# Mutating a nanobody against a TfoX N-terminal domain

The target is a bacterial TfoX N-terminal domain-containing protein, and the binder is a 122-residue nanobody. Every structure and binding outcome here is a computational prediction, not an assay result.

Target sequence: MATTQEFADKVCRRMAPFGNVRRRKMFGEYLVYVNERPVLTLCDNRVFVKKLPQVAVLMADAECGYPYEGAKEAYLLNLGDDARIDALLPMLMEHTPLPKPRKKKSE

Starting design: QVQLQESGGGSVQPGGSLTLSCAASGYLSSLFMVGWFRQAPGKENEGVAAIFIKSGRTTYADSVKGRFTISRDNAKDTVYLRMNSLKPEDTAIYYCASASDPDDFFTGFEYWGQGTQVTVSS

Here is the predicted structure of the unmutated complex.
């Protein structure tokens, strides 16, 4: 279980046309942000997209999987599918929530 | 209400071993993950190892793979980091931290212990 830096670089380069790209590495996997929205999860050298209702029709025939243990099922995205990527990213940027502020949760 | 307590830090020579402990008394089974992080002077905080509490599956940073082993003992509500073949570059304050929600994998861990110093010096 790990995503190579080379793969993460490739994904981030592919996202550059859509906005300001950054990534966060955690335990060998990556979260990719475009304009501060966490649009892609990279696990095991695969690209995952959250199952947002707004992208369900576009992604209806996509393969699904789990990025890591305990995660919600997500769509797999083929980096070579330029038409799908070009349609998908604007929708993800519009509909993906901004990250929650980091804080201690009171219980 | 989450409380994590590290122990087991100390000084060792290069090539030595230490085992760190992280006590999560009465709470471990409700967590999603526990991870070990380290902070050295002048360097950014680095997540070195984590364990999924339910399955026991583990993951490691490349810098420690093959040398460090994370494990848990559910009966003692404790997570361990066994560190072998220690190098001066491993010198840092080591923290355990916990995540209770799978979505916290990337957003960072919610609770952190106080830290324990590990010093590897020739």
């Amino acid at each position: 279980m790990a995503t190579t830096q080379e793969f993460a670089d490739k994904v981030c380069r592919r996202m550059a046309p859509f906005g300001n790209v950054r990534r966060r590495k955690m335990f060998g996997e990556y979260l990719v942000y475009v304009n501060e929205r966490p649009v892609l999860t990279l696990c095991d050298n695969r690209v995952f997209v959250k199952k947002l209702p707004q992208v369900a029709v576009l992604m209806a025939d996509a393969e699904c999987g789990y990025p890591y243990e305990g995660a919600k099922e997500a769509y797999l995205l083929n980096l070579g599918d330029d038409a799908r990527i070009d349609a998908l990213l604007p929708m993800l940027m519009e509909h993906t929530p901004l990250p929650k502020p980091r804080k201690k949760k009171s219980e | 209400q989450v409380q994590l307590q590290e122990s087991g830090g100390g000084s060792v020579q290069p090539g030595g071993s230490l085992t760190l402990s992280c006590a999560a008394s009465g709470y471990l089974s409700s967590l999603f993950m526990v991870g070990w992080f380290r902070q050295a002077p002048g360097k950014e905080n680095e997540g070195v190892a984590a364990i999924f509490i339910k399955s026991g599956r583990t993951t490691y940073a490349d810098s420690v793979k093959g040398r460090f082993t994370i494990s848990r003992d559910n009966a003692k509500d404790t997570v361990y980091l066994r560190m072998n073949s220690l190098k001066p570059e491993d010198t840092a304050i080591y923290y355990c931290a916990s995540a209770s929600d799978p979505d916290d994998f990337f957003t960072g861990f919610e609770y952190w212990g106080q830290g324990t110093q590990v010093t590897v010096s020739s």

Residues are numbered sequentially along each chain, not by an antibody scheme.

The starting design gathers around the target's Phe27, a loop residue contacted by binder Phe37, Ala50, Thr59, Phe105 and Phe109. Binder Phe106 lies against target strand residues Met26, Glu29, Leu31 and Thr41. At another target loop, binder Phe52 rests on Tyr68 and Glu69, Ser55 hydrogen-bonds to Glu69, and the Pro102 backbone hydrogen-bonds to Tyr68.

Each mutant is made from the best design so far, called the working design, and compared with it.

## 1. Glycine 35 to aspartate

This CDR1 mutant's affinity is estimated to be lower than the working design's. Gly35 grazes target Phe27, while with aspartate no reliable pose emerges. A charged side chain probably fits poorly beside that nonpolar ring. Glycine stays.

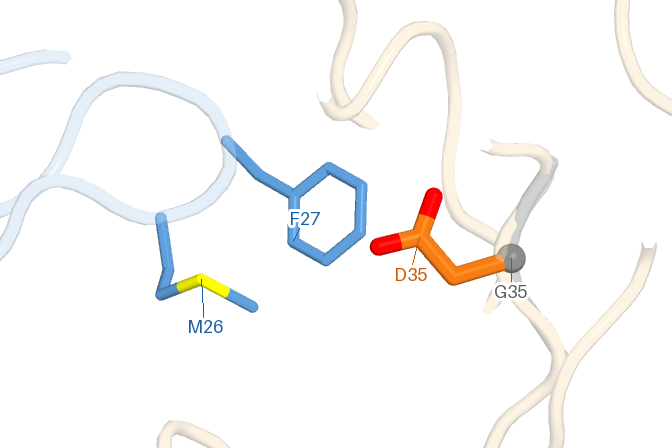
Glycine 35 to aspartate, laid onto the earlier pose near target Met26 and Phe27, with the old side chain gray, the new one orange and target residues blue. In every panel, a dashed line is a polar contact in that particular model; the text counts only contacts that most of the models share.

## 2. Threonine 107 to serine

The model says this CDR3 mutation leaves binding about the same. Thr107 has no persistent target contact, and serine only brushes target Pro99 and Lys100. Binder Phe32 also picks up target Gly70. Threonine's methyl group seems to matter little, and the working design is unchanged.

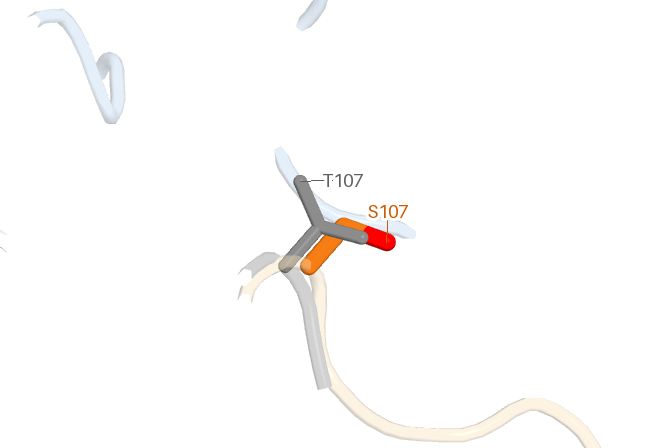
Threonine 107 to serine, with the old binder laid onto the new pose and no target residue close enough to draw.

## 3. Phenylalanine 105 to leucine

Leucine at this CDR3 position leaves predicted binding roughly as is. Phe105 lies against target Phe27 and Tyr68; leucine keeps only Tyr68, while binder Asn45 gains a hydrogen bond to target Arg24. A smaller hydrophobic side chain appears adequate in this design, but Phe105 stays.

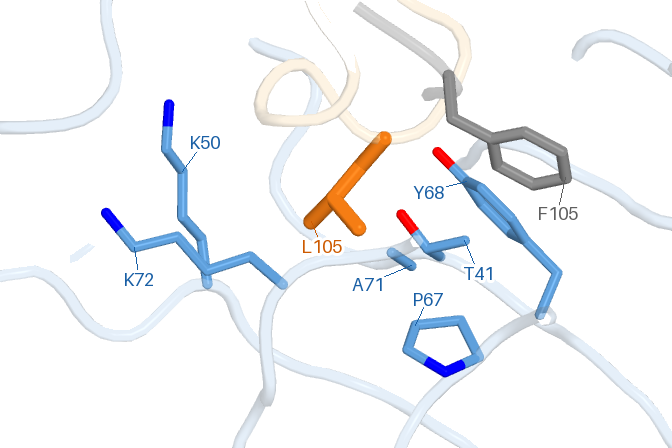
Phenylalanine 105 to leucine, with the old binder laid onto the new pose, near target Tyr68, Ala71 and Lys72.

## 4. Threonine 59 to tryptophan

Estimated affinity is far higher with this CDR2 mutation. Threonine simply rests on target Phe27. Tryptophan contacts Phe27 and target Met1, and hydrogen-bonds to the Phe27 backbone. The pose shifts: binder Met33 reaches Phe27 and Trp112 reaches target Lys105, while Phe109 leaves target Met26.

The indole offers a broad nonpolar face and a hydrogen-bond donor, which plausibly suits a loop presenting both a ring and accessible backbone. This mutant becomes the working design.

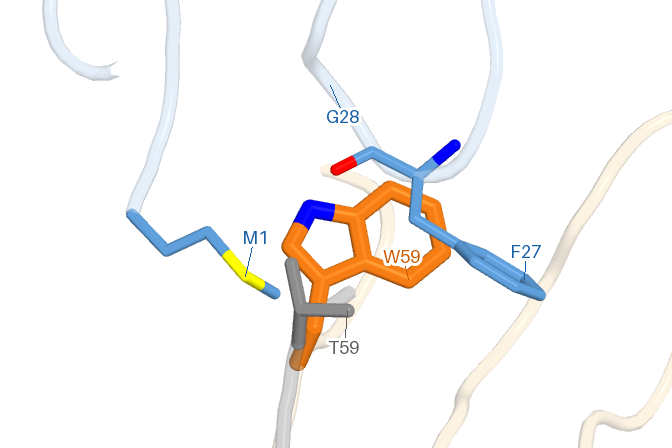
Threonine 59 to tryptophan beside target Met1, Phe27 and Gly28.

## 5. Serine 55 to arginine

The model says binding holds roughly steady with arginine at this CDR2 site. Ser55 hydrogen-bonds to target Glu69. Arginine lies against Glu69 and bonds to it through its own backbone, but forms no salt bridge, which may be why the opposite charge adds nothing. Serine stays.

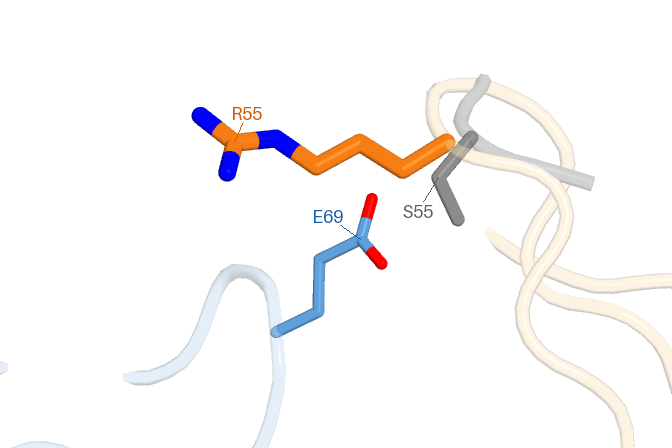
Serine 55 to arginine beside target Glu69.

## 6. Phenylalanine 32 to tyrosine

This CDR1 mutation strengthens predicted binding. Phe32 sits against target Tyr68, whereas tyrosine rests on target Glu69 and hydrogen-bonds to its backbone. Binder Phe106 gains contact with Tyr68. Binder Trp59 loses target Met1, Phe105 loses target Met26, and Asp103 loses its salt bridge to target Lys72.

The added hydroxyl probably anchors the ring to the loop well enough to outweigh those losses. Tyr32 joins the working design.

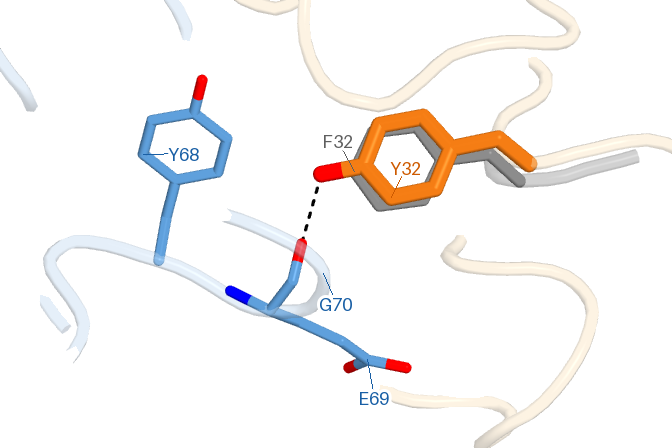
Phenylalanine 32 to tyrosine beside target Tyr68, Glu69 and Gly70.

## 7. Threonine 107 to aspartate

The aspartate mutant's affinity is estimated to be close to the working design's. Thr107 now skims target Arg24, Arg102 and Lys103, and aspartate only skims the arginines. Despite the positive surroundings, no salt bridge forms, suggesting that the position is too loosely engaged to benefit. Threonine stays.

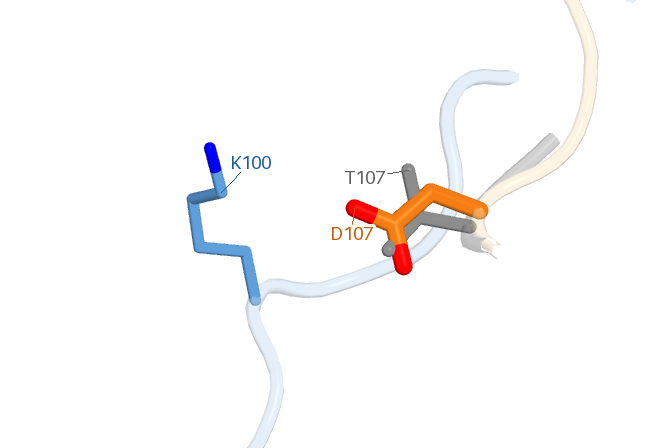
Threonine 107 to aspartate near target Lys100.

## 8. Phenylalanine 109 to tryptophan

The model says this CDR3 mutation strengthens the interface. Both rings contact target Phe27, so the listed differences lie elsewhere. Binder Phe37 and Phe105 gain target Met26, and Arg57 forms a salt bridge with target Glu69. Binder Tyr32 no longer rests on Glu69, Asp104 loses a salt bridge to target Lys103, and the Phe106 backbone loses a hydrogen bond to target Arg24.

The larger ring may fill the space around Phe27 better and reseat its neighbours. Trp109 is carried forward.

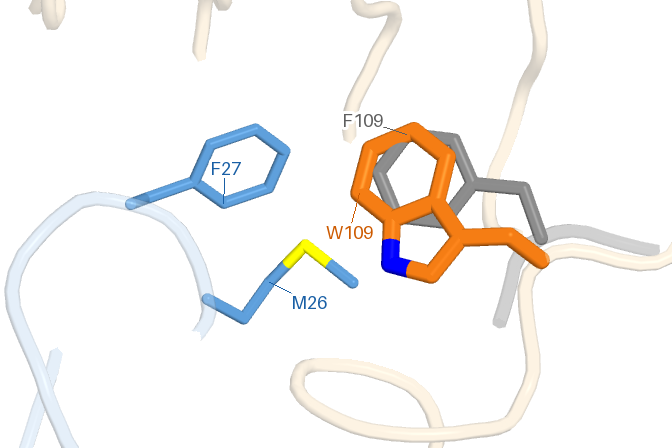
Phenylalanine 109 to tryptophan beside target Met26 and Phe27.

## 9. Tryptophan 59 to threonine

Restoring threonine greatly weakens predicted binding. Like tryptophan, it now contacts target Phe27 and hydrogen-bonds to its backbone, but binder Met33 loses Phe27. These contacts hardly explain so large a drop; tryptophan's advantage may lie in its bulk more than its hydrogen bond. Trp59 stays.

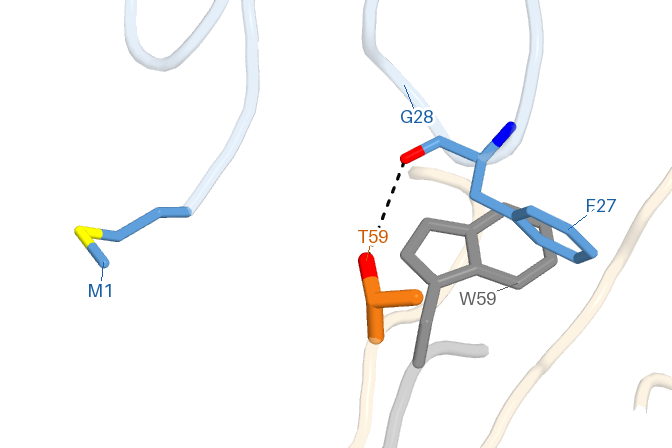
Tryptophan 59 to threonine beside target Met1, Phe27 and Gly28.

## 10. Tyrosine 32 to glutamine

Estimated affinity falls far below the working design's. Tyr32 hydrogen-bonds to the backbone of target Glu69, while the glutamine mutant cannot be placed with confidence. Glutamine can also donate hydrogen bonds, so the ring's rigidity and reach probably matter. Tyrosine stays.

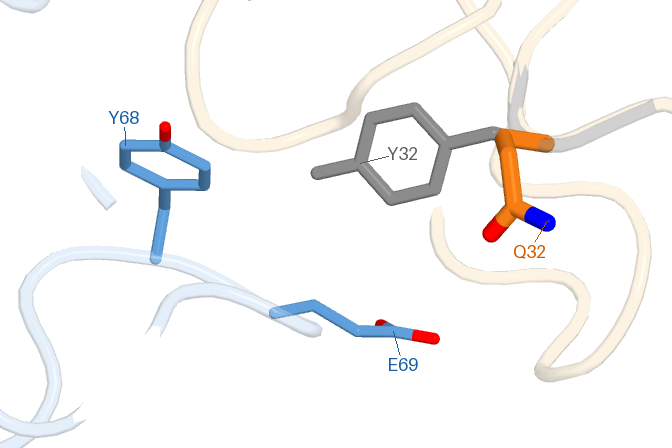
Tyrosine 32 to glutamine, laid onto the earlier pose near target Tyr68 and Glu69.

## 11. Phenylalanine 52 to histidine

The model says this CDR2 mutation weakens the interface sharply. Phe52 lies against target Met1 and Glu69; histidine holds no lasting contact. The pose moves, breaking the hydrogen bonds from binder Tyr32 and Ser55 to Glu69 and separating Met33 from target Phe27.

Binder Gly47 gains backbone hydrogen bonds to target Lys25 and Phe27, and Arg57 leans on Glu69, apparently without compensating. A smaller, more polar ring seems unable to hold the pose. Phe52 stays.

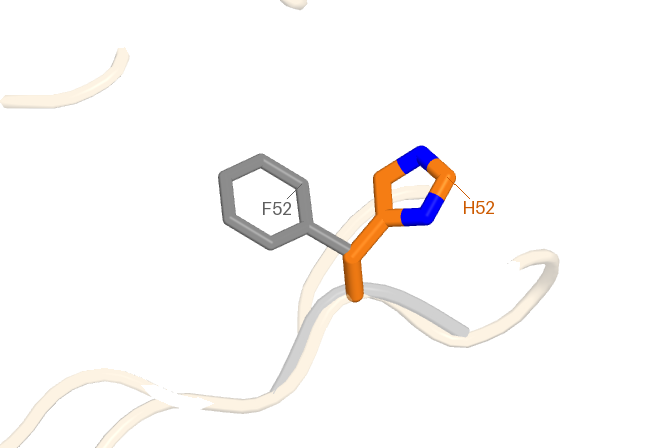
Phenylalanine 52 to histidine, with the old binder laid onto the new pose and no target residue close enough to draw.

## 12. Phenylalanine 52 to glycine

Removing this side chain greatly weakens predicted binding. The position loses target Met1 and Glu69, and the pose shifts with the same losses at binder Tyr32, Met33 and Ser55. Binder Gly47 again bonds to target backbone, and Asn45 to target Arg24. The resemblance to histidine suggests that the missing phenyl ring is the common cause. Phenylalanine stays.

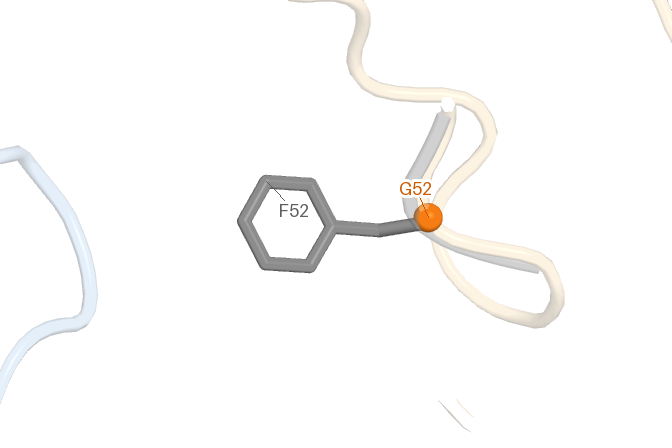
Phenylalanine 52 to glycine, with the old binder laid onto the new pose and no target residue close enough to draw.

## 13. Tryptophan 59 to proline

The proline mutant's affinity is estimated to be far lower. Proline still touches target Phe27 but cannot donate a hydrogen bond to its backbone. Binder Met33 loses Phe27, Phe105 loses target Glu29, and Thr107 loses target Arg24, though the Phe106 backbone regains its bond to Arg24.

Proline and threonine are both small and both cost the Met33 contact, again pointing to size. Trp59 stays.

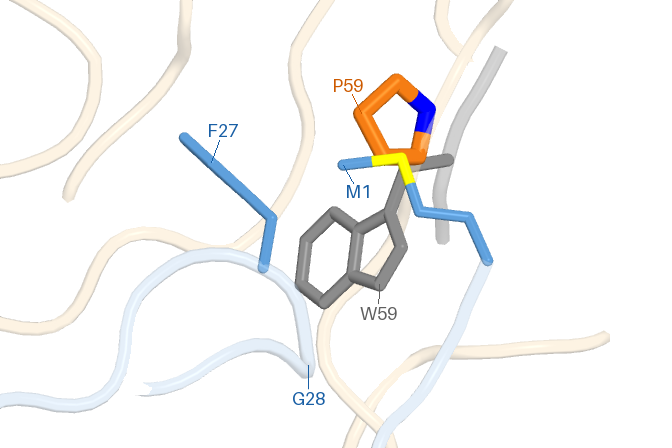
Tryptophan 59 to proline beside target Met1, Phe27 and Gly28.

## 14. Phenylalanine 105 to serine

The model says serine here weakens binding severely. Phe105 now spans target Met26, Phe27, Glu29 and Tyr68, and the mutant has no dependable pose. Since leucine is tolerated in the starting design, the likely need is hydrophobic bulk, not necessarily a ring. Phe105 stays.

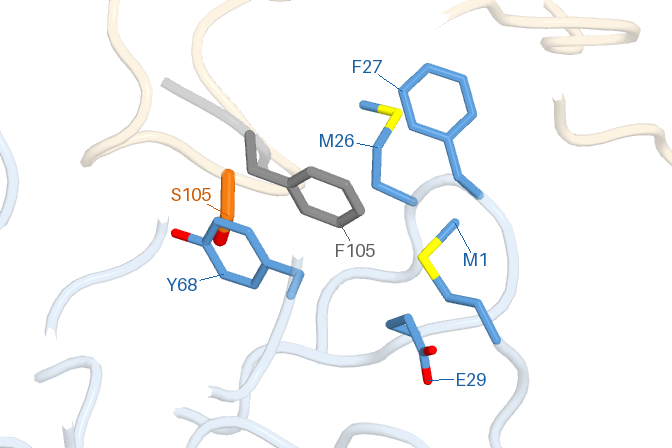
Phenylalanine 105 to serine, laid onto the earlier pose near target Met26, Phe27, Glu29 and Tyr68.

## 15. Arginine 57 to isoleucine

This CDR2 mutation greatly weakens predicted binding. Arg57 forms a salt bridge with target Glu69, and with isoleucine the complex finds no convincing arrangement. A short nonpolar side chain presumably leaves the carboxylate without its charged partner. Arginine stays.

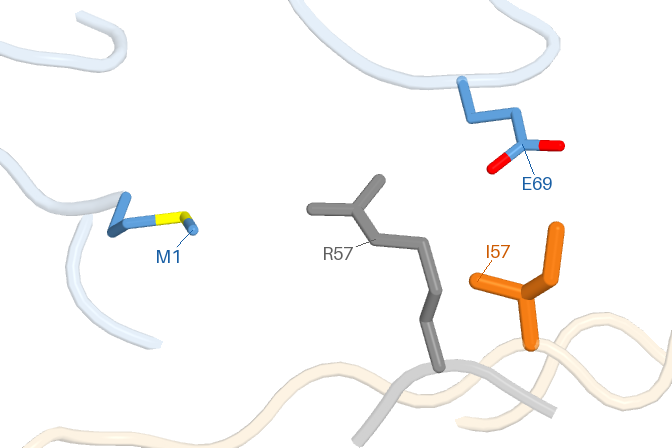
Arginine 57 to isoleucine near target Met1 and Glu69.

## 16. Phenylalanine 106 to aspartate

Estimated affinity is far lower for this CDR3 mutant. Phe106 covers target Met26, Glu29, Tyr30, Leu31 and Thr41, while aspartate yields no trustworthy pose. It probably strips away nonpolar packing and puts a negative charge near Glu29. Phe106 stays.

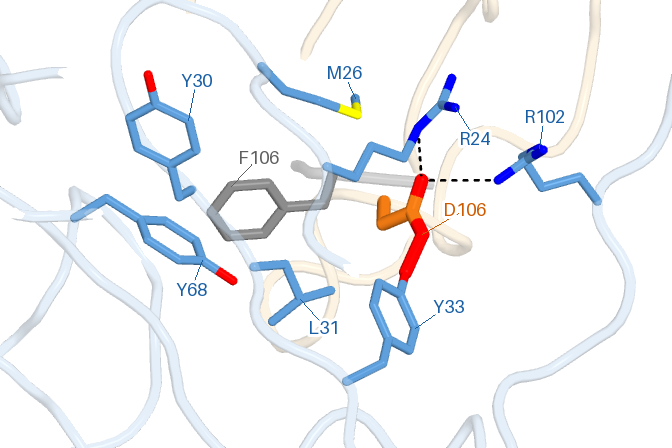
Phenylalanine 106 to aspartate near target Met26, Tyr30, Leu31 and Tyr33.

## The final design

The best design is mutant 8, which carries threonine 59 to tryptophan, phenylalanine 32 to tyrosine and phenylalanine 109 to tryptophan. It is predicted to bind far better than the start, with a confidently modelled interface.

Final design: QVQLQESGGGSVQPGGSLTLSCAASGYLSSLYMVGWFRQAPGKENEGVAAIFIKSGRTWYADSVKGRFTISRDNAKDTVYLRMNSLKPEDTAIYYCASASDPDDFFTGWEYWGQGTQVTVSS

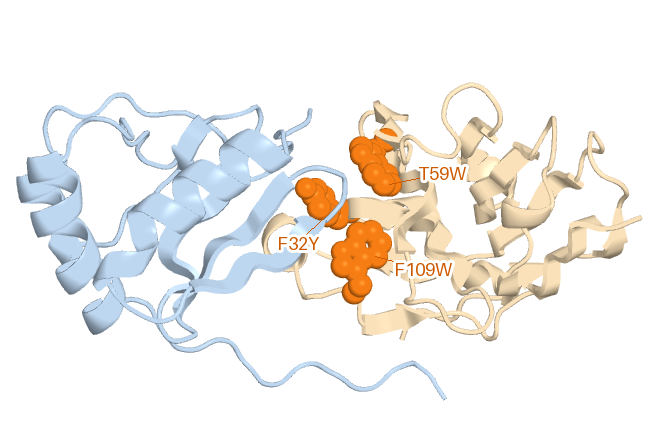
The whole final complex, with the target pale blue, the binder pale orange and side chains that differ from the start as orange spheres.

## What this target wants

The predictions favor a nonpolar enclosure around target Phe27, with tryptophans at binder positions 59 and 109 supported by Met33, Phe37 and Ala50. They also favor hydrophobic bulk at binder 105 and phenylalanine at 106, covering target Met26 and the neighbouring strand surface.

At target Glu69, they favor binder Tyr32 bonding to the backbone, Arg57 pairing with the charge, and Phe52 packing alongside. Binder positions 55 and 107 tolerate the substitutions tried, without predicted gain.

The changes to avoid, by these predictions, are aspartate at binder 35 or 106, small residues at 59, serine at 105, and loss of the rings at 32 and 52 or the charge at 57. Even histidine is a poor predicted substitute for Phe52.